The target is a bacterial toxin: MLSVLRLIWDSWNVSHIARHKVTQDEVEEVCHNDPLVQEGKKNCLLVIGITKDKKVLSIILDYEDGKGVYYPVTARAASKKERKLYKQEDDKK

The starting binder is a nanobody, numbered sequentially along its chain: QVQLVESGGGLVQAGGSLRLSCAASGSIDRIRARGWYRQAPGKQRELVAAIISYDIIEYADSVKGRFTLSRDNAKNTVYLQMNSLKPEDTAVYYCNVKQHNQYWGQGTQVTVSS

Co-folded model of the target and the binder:
């Protein structure tokens, strides 16, 4: 279960996700809207979830100092497989 | 603190190939991204290719299918294999590492002649 107190933003990650047509606000929406969370390699999190406008995003979060504090490293539109997985898990709620 | 040493640039004819190398040393834990940017005269520095987190590789659309980013973890080195080079690839190429801060190499000139 992901509990986000704060996402850390800097010019690097804001501009990086903009390359994928994803905004900071959209990442915030997904991370606070009961996303699907999986542990990734090397102590990161894969987060799949939906924005208010029904876009499904795939986000990589790195850990920061502090409980509930994360750094979004990248974000993009979810693949077809990721969207299907998210829908299946969301239907179980 | 991270130090970056770049090599492999130069002059090549269109259609040719070059391989860039970037060796990293220093405190290299918790790397969030590493790869290559480039800057042509009068233009903004742009991402060419990066390894994000551990194993996600991203490419600029303009280089997909022609450039390949790889790494050798034992040597703390990333490589950029550049094939089918075009005059518009002419730029200074910068190695980059993103931890908390960003670190940059000195840049290496790549010049592609027609």
């Amino acid at each position: 279960m992901l509990s986000v107190l704060r996402l850390i933003w800097d010019s690097w990650n804001v501009s990086h996700i903009a390359r994928h047509k994803v905004t900071q606000d959209e990442v915030e929406e997904v991370c606070h809207n009961d996303p699907l969370v999986q542990e990734g390699k090397k102590n990161c999190l894969l987060v799949i979830g939906i924005t208010k406008d029904k876009k499904v995003l795939s986000i990589i979060l790195d850990y920061e100092d502090g409980k509930g504090v994360y750094y979004p490293v990248t974000a993009r539109a979810a693949s077809k497989k990721e969207r299907k997985l998210y829908k299946q898990e969301d239907d179980k709620k | 603190q991270v130090q970056l040493v770049e090599s492999g640039g130069g002059l090549v004819q269109a259609g040719g190939s070059l391989r860039l190398s970037c060796a990293a040393s220093g405190s290299i834990d918790r790397i969030r991204a590493r790869g290559w940017y480039r800057q042509a005269p009068g233009k903004q520095r742009e991402l060419v290719a990066a390894i994000i987190s551990y194993d996600i590789i991203e490419y600029a659309d303009s280089v997909k299918g022609r450039f390949t980013l790889s790494r050798d973890n034992a040597k703390n080195t990333v490589y950029l294999q550049m094939n089918s080079l075009k005059p518009e690839d002419t730029a200074v190429y910068y190695c980059n590492v993103k931890q908390h801060n960003q670190y940059w190499g000195q840049g290496t000139q790549v010049t592609v002649s027609s």

All structures and binding outcomes here are computed predictions, not measurements.

## Gln102 to lysine

For this binder, Q102K is predicted to hinder binding severely. In the starting design, Gln102 in CDR3 rests against the target's Trp12. With lysine there, the model cannot place the nanobody reliably, so there are no new contacts to interpret. The starting design remains the incumbent, the best design so far and the base for the next variant.

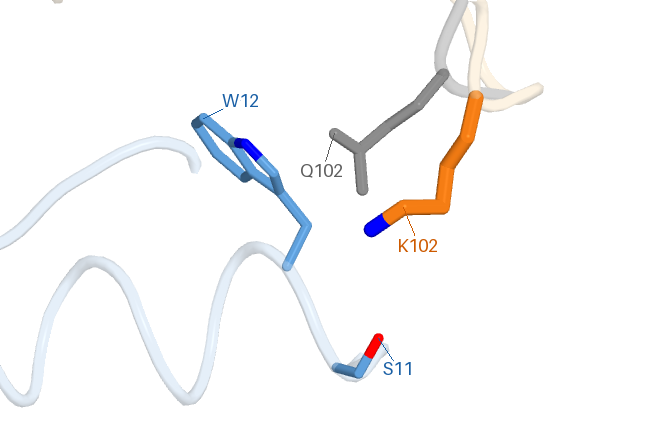
Q102K laid onto the earlier design's pose, with the old side chain in gray, the new one in orange, and target residues Ser11 and Trp12 in blue. Here and below, any dashes link polar atoms that lie close in one sampled model; the text goes by what most predictions agree on, which may be fewer bonds.

## Tyr59 to phenylalanine

Given Y59F, the model expects essentially unaltered binding. Tyr59 in CDR2 only grazes the target's Arg19, and phenylalanine does the same. The hydroxyl group that distinguishes them seems to contribute little, and the substitution is not kept.

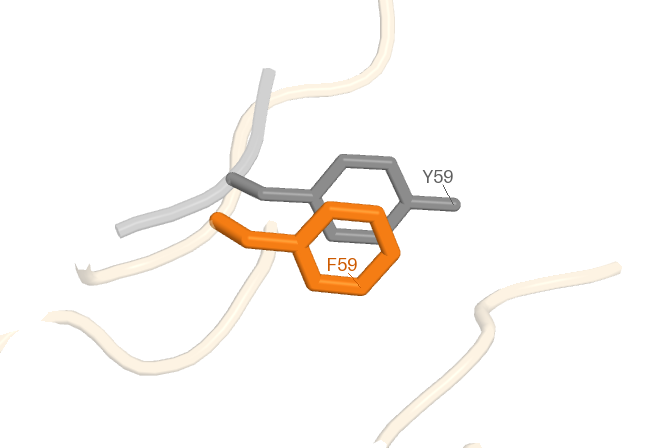
Y59F, with no target residue near enough to be drawn.

## Ile52 to methionine

Engineered into the incumbent, I52M loosens predicted binding. Ile52 in CDR2 nestles against the target's Trp12, His16, Val73 and Thr74, whereas methionine keeps only His16 and Val73. New salt bridges elsewhere, from binder Arg30 to target Asp65 and from binder Asp55 to target Lys42, do not make up the difference. A compact, branched side chain probably fits this spot better than a long, flexible one, and Ile52 stays.

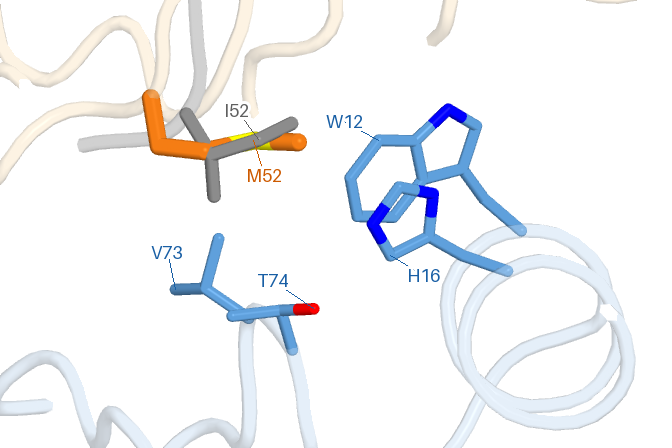
I52M among target residues Trp12, His16, Val73 and Thr74.

## Tyr54 to tryptophan

For Y54W, predicted binding is steady. Tyr54 in CDR2 lies against the target's Lys42, and the larger tryptophan ring reaches Lys41 as well. Aromatic rings can lie along the carbon stems of lysines, but the added contact brings no evident benefit, so the incumbent is unchanged.

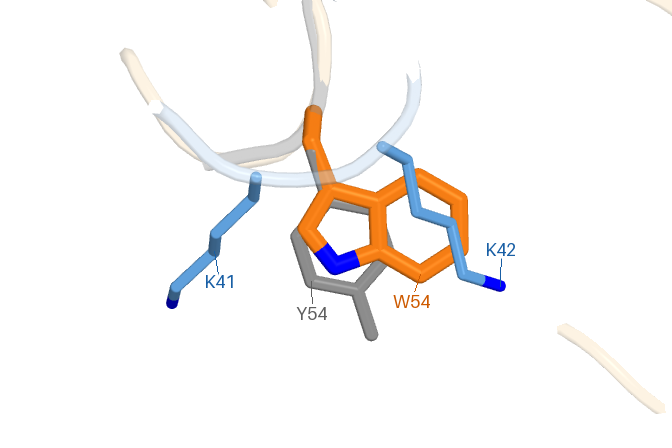
Y54W beside target residues Lys41 and Lys42.

## Ser53 to isoleucine

S53I helps binding in the model. Ser53 in CDR2 hardly reaches the target's Cys44, Ile60 and Val73, while isoleucine settles against Val73. This patch of strand residues is largely nonpolar, so a bigger hydrophobic side chain plausibly suits it better than a small hydroxyl.

CDR1 adjusts too. The binder's Arg30 moves against target Asp62 and trades a hydrogen bond with the backbone of target Tyr63 for one with that of Lys42, while binder Arg32 picks up the Tyr63 backbone. This variant becomes the incumbent.

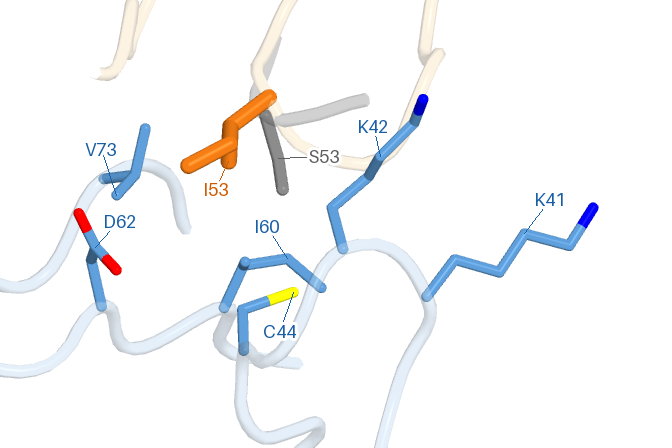
S53I with nearby target residues, including Cys44, Ile60 and Val73.

## Ile56 to arginine

With I56R, the model expects binding to stay about the same. Ile56 in CDR2 only brushes the target's Ile60 and Thr74. Arginine lies along Ile60 and forms a salt bridge with target Glu82, but it also brings its positive charge near target Arg76. Attraction and repulsion may roughly cancel, and the variant is not adopted.

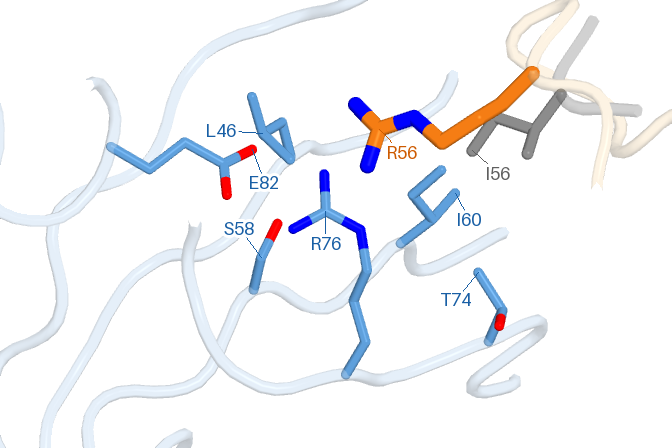
I56R with target residues including Ile60, Thr74, Arg76 and Glu82.

## Arg30 to tyrosine

Introduced into the incumbent, R30Y weakens predicted binding. Arg30 in CDR1 forms a salt bridge with the target's Asp62 and hydrogen bonds to the target backbone at Lys42 and Asn43. Tyrosine still touches Asp62 and hydrogen bonds to it, but gives up the charge pairing and the backbone bonds. Those losses probably explain the decline, and arginine is retained.

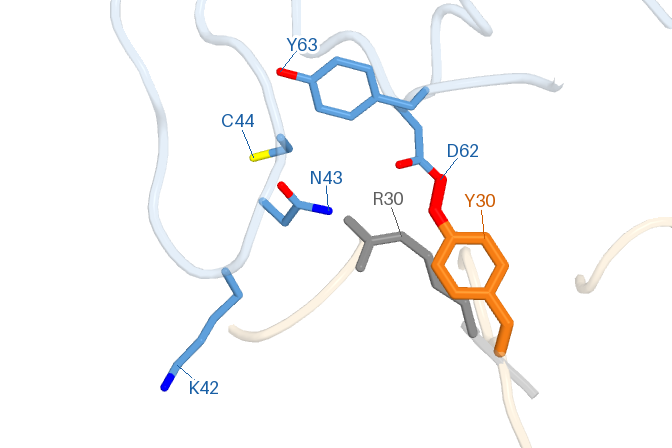
R30Y near target residues Lys42, Asn43 and Asp62.

## Lys98 to arginine

For K98R, computed binding is much lower. Lys98 in CDR3 forms a salt bridge with the target's Asp10 and leans on Trp12, and arginine does both as well. Elsewhere, binder Arg30 loses its close fit against target Asp62, but the contacts do not really explain so large a drop. Lys98 stays: preserving a charge does not guarantee a harmless swap.

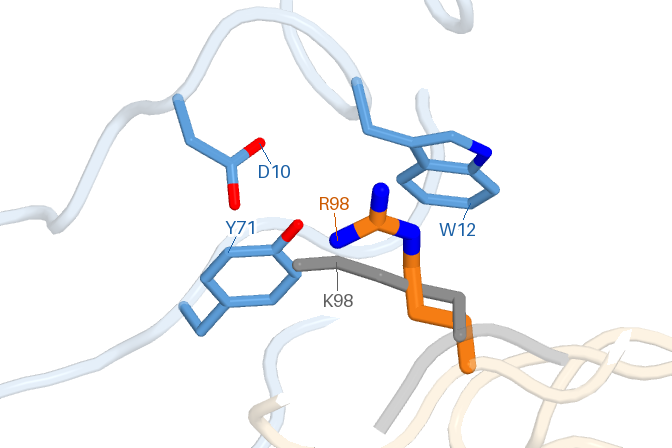
K98R with target residues Asp10, Trp12 and Tyr71.

## Ile52 to glutamine

I52Q is predicted to hinder binding greatly. In the current incumbent, Ile52 makes only light contact with the target's His16, Val73 and Thr74. Glutamine presses against His16 and hydrogen bonds to it, while binder Arg30 again fits less closely against target Asp62. The new bond may not repay the cost of putting a polar amide in a partly nonpolar site. As with methionine, isoleucine's branched shape is also lost, and the variant is dropped.

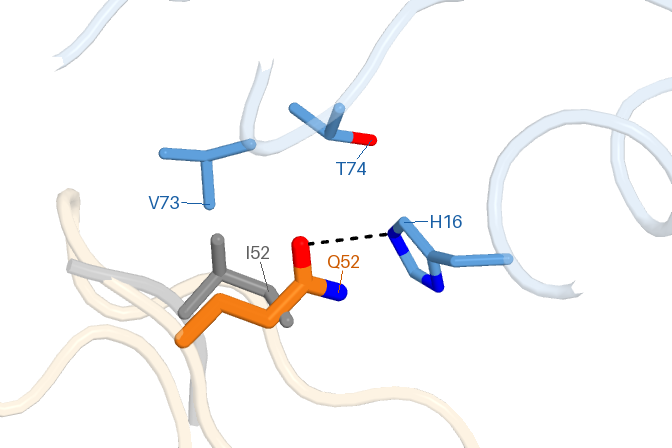
I52Q beside target residues His16, Val73 and Thr74.

## Tyr54 to glycine

Given Y54G, the model expects improved binding. In the incumbent, the Tyr54 ring lies across the target's Gly40, Lys41 and Ile60. Glycine only skims Lys41 and Cys44, but the binder's neighbouring Asp55 now settles against target Lys41. Removing the ring may relieve crowding, or glycine's flexible backbone may let CDR2 turn more comfortably. Y54G joins S53I in the incumbent.

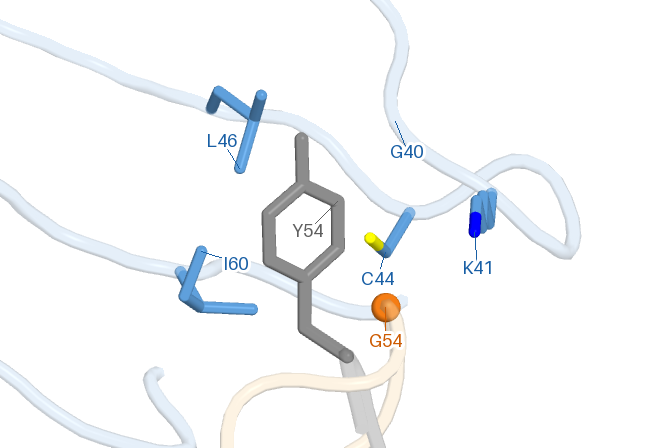
Y54G with target residues including Gly40, Lys41, Cys44 and Ile60.

## Lys98 to methionine, Gln102 to tyrosine

Built into the incumbent, K98M/Q102Y sharply loosens predicted binding. Methionine at 98 touches the target's Tyr71, but loses lysine's salt bridge with Asp10 and its contact with Trp12. Tyrosine at 102 rests on target Trp12, as glutamine does. The missing salt bridge is a plausible cause, although this variant cannot separate the two CDR3 substitutions. Neither is kept.

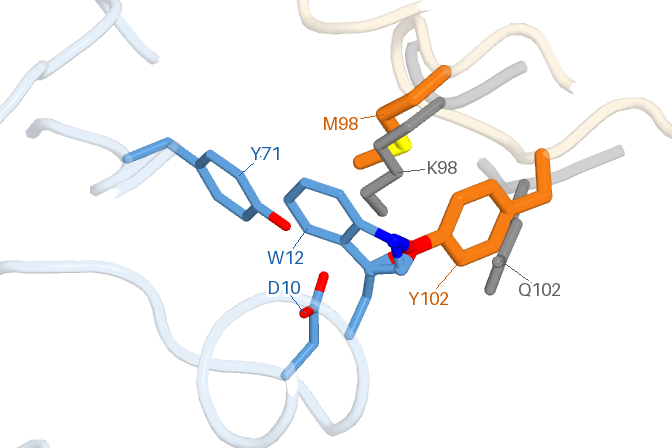
K98M/Q102Y with target residues Asp10, Trp12 and Tyr71.

## Arg34 to methionine, Ile56 to arginine

For R34M/I56R, predicted binding is higher. Position 34 in CDR1 makes no consistent contact with the target as either arginine or methionine. At 56, arginine keeps isoleucine's contact with target Ile60 and adds a hydrogen bond to Ser58 and a salt bridge with Glu82, while sitting near the target's positive Arg76.

It is tempting to credit those new contacts, yet I56R alone is neutral in the earlier design that has Tyr54. Met34 might act indirectly, through the nanobody's own structure, or the substitutions might depend on each other. Both enter the incumbent.

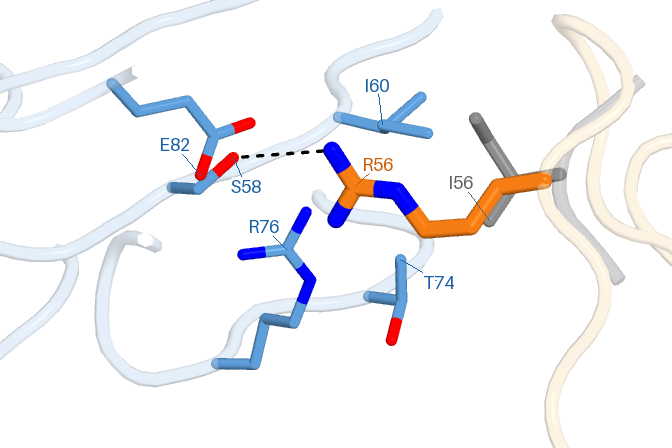
I56R among target residues Ser58, Ile60, Thr74, Arg76 and Glu82.

## Glu58 to glutamine

For this binder, E58Q hinders modelled binding. Glu58 in CDR2 hydrogen bonds to the target's His16, His20 and Thr74. Glutamine keeps those partners, though it leans on His20 instead of Thr74. A charged carboxylate generally accepts stronger hydrogen bonds than a neutral amide, and it may also suit a target helix that carries Arg19. The incumbent keeps glutamate.

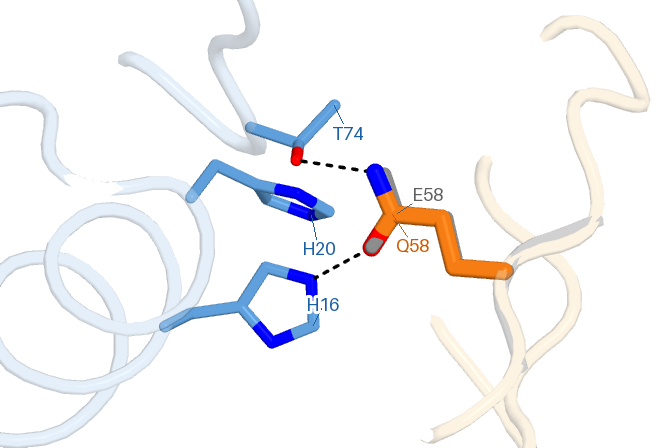
E58Q with target residues His16, His20 and Thr74.

## Arg32 to tyrosine

With R32Y, the model expects greatly diminished binding. Arg32 in CDR1 lies against the target's Asp62, Tyr71 and Val73, forms salt bridges with Asp62 and Glu64, and hydrogen bonds to the Tyr63 backbone. Tyrosine covers the same surface and hydrogen bonds to Asp62, but the salt bridges and backbone bond disappear, and CDR2 contacts rearrange. As at binder position 30, this acidic patch appears to favor a positive charge, so Arg32 stays.

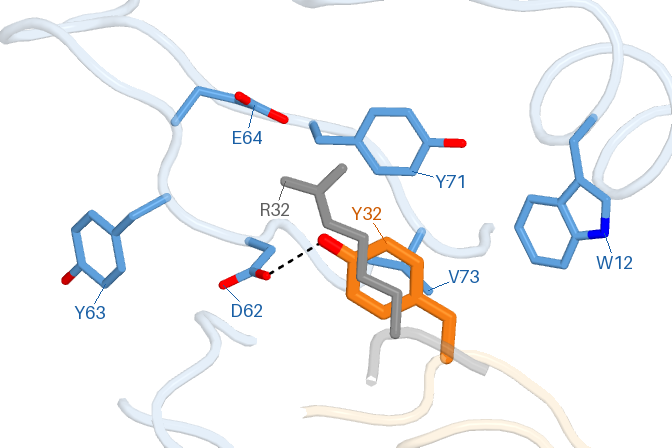
R32Y with target residues including Asp62, Tyr63, Glu64, Tyr71 and Val73.

## Ala33 to proline

Placed in the incumbent, A33P drastically weakens predicted binding. Ala33 in CDR1 sits against the target's Trp12, and the proline variant yields no dependable bound arrangement. Proline restricts the backbone and removes its amide hydrogen, which could distort the loop, but there are no reliable contacts to check that idea against. Alanine remains.

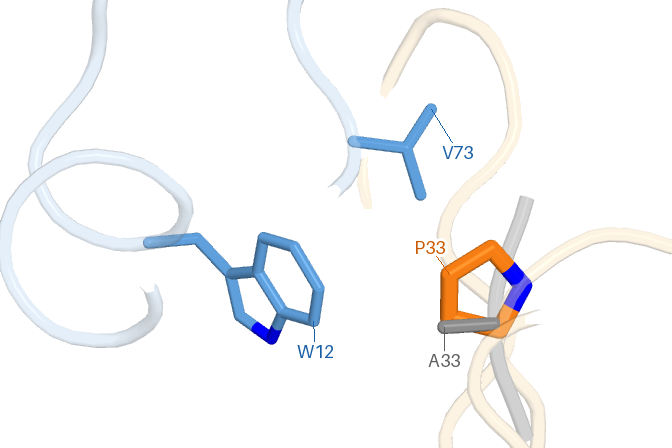
A33P near target residues Trp12 and Val73.

## Asn96 to leucine

For N96L, computed binding holds steady. Asn96 in CDR3 hydrogen bonds to the target's Trp12. Leucine makes a nonpolar contact with that residue instead, while the binder's Tyr37 gains a hydrogen bond to it. Tryptophan offers both a broad ring and a polar NH, so the two arrangements may be a fair trade. The incumbent keeps Asn96.

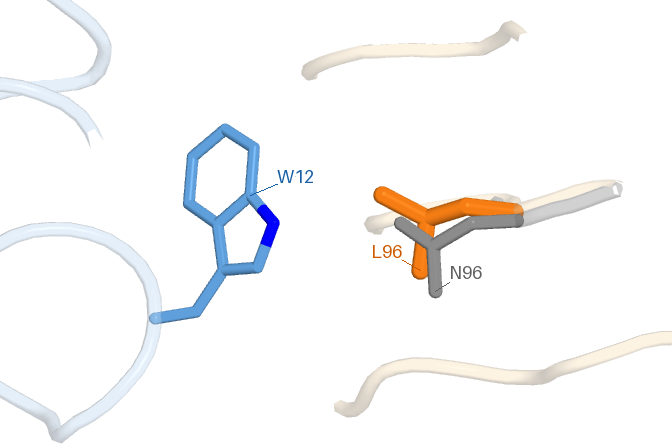
N96L beside target residue Trp12.

## Gly54 to tryptophan

G54W is predicted to hinder binding. Gly54 lightly touches the target's Lys41 and Cys44, and tryptophan, for all its size, only grazes Lys42. Next door, binder Ile53 loses target Val73 and meets Asp62 instead, while binder Arg30 gains a bond to the backbone of target Asn43.

This agrees with the earlier variants at 54: tyrosine and tryptophan fare alike, and glycine outperforms both. A large ring here probably keeps CDR2 from seating well, and Gly54 stays.

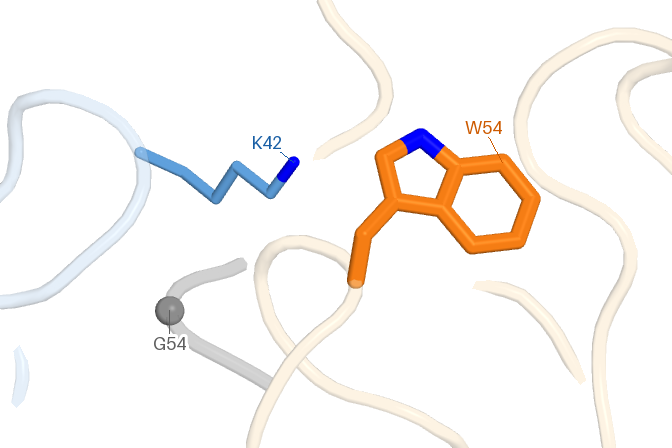
G54W near target residue Lys42, with the old binder laid onto the new pose.

## Arg56 to leucine

Given R56L, the model expects little change in binding. Leucine keeps the contact with target Ile60 but gives up the hydrogen bond to Ser58 and the salt bridge with Glu82. It also removes the like charge near target Arg76, while binder Ile52 loses contact with target Thr74.

Arginine's polar gains and costs again seem to balance. That hints at a role for Met34 in the earlier paired improvement, though R34M is never tested alone. The incumbent retains Arg56.

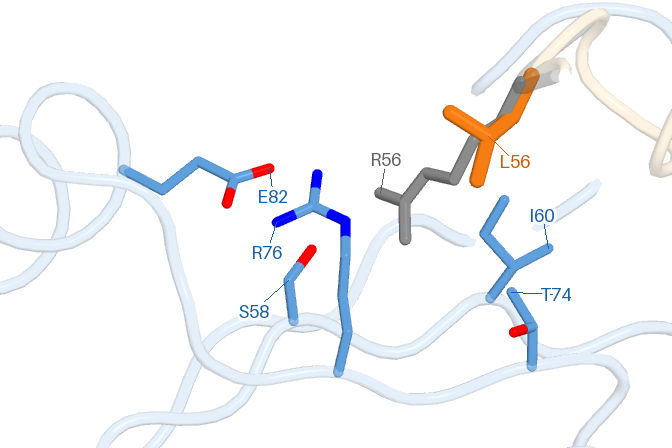
R56L among target residues Ser58, Ile60, Thr74, Arg76 and Glu82.

## Ala33 to glycine, Glu58 to phenylalanine

Engineered into the incumbent, A33G/E58F greatly loosens predicted binding. Without alanine's methyl group, position 33 scarcely reaches the target's Trp12. Phenylalanine at 58 lies against target Arg19 but cannot reproduce glutamate's hydrogen bonds to His16, His20 and Thr74. Other contacts shift too, with binder Ile52 meeting target Trp12 and His16, and binder Lys98 leaving target Tyr71. Either substitution or both could be responsible, and neither is adopted.

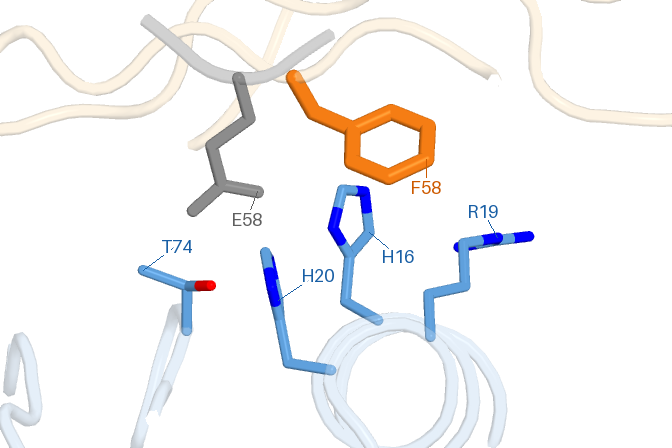
E58F with target residues His16, Arg19, His20 and Thr74.

## What this target wants from a binder

The best design overall carries R34M/S53I/Y54G/I56R. It is predicted to bind far better than the starting nanobody, and its interface is modelled with confidence.

Its sequence is: QVQLVESGGGLVQAGGSLRLSCAASGSIDRIRAMGWYRQAPGKQRELVAAIIIGDRIEYADSVKGRFTLSRDNAKNTVYLQMNSLKPEDTAVYYCNVKQHNQYWGQGTQVTVSS

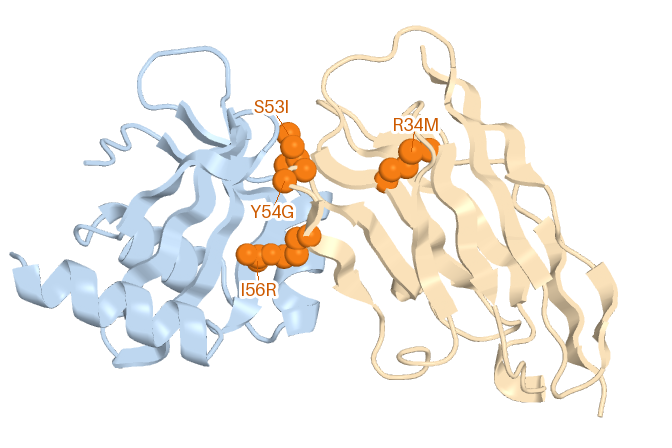
The whole final complex, with the target in pale blue, the binder in pale orange, and side chains that differ from the start as orange spheres.

The predictions favor a binder that keeps its charged anchors. Arginines at 30 and 32 serve the target's acidic patch around Asp62 and Glu64 and bond to the nearby backbone. Glutamate at 58 engages target His16, His20 and Thr74, and lysine at 98 pairs with target Asp10. The target's Trp12 is surrounded by the binder's Ala33, Asn96, Lys98 and Gln102, with leucine an acceptable alternative at 96.

In CDR2, the predictions favor branched hydrophobic side chains at 52 and 53, near target Val73, followed by glycine at 54. Position 56 is more forgiving, accepting isoleucine, leucine or arginine beside target Ile60, and position 59 does not need its hydroxyl. Met34 belongs to the best design, although any contribution it makes appears indirect.

The changes to avoid, according to the model, are tyrosine in place of the arginines at 30 and 32, proline at 33, flexible or polar replacements at 52, large rings at 54 and lysine at 102. Even the conservative swaps E58Q and K98R lower predicted binding, which suggests that the anchors depend on both charge and shape.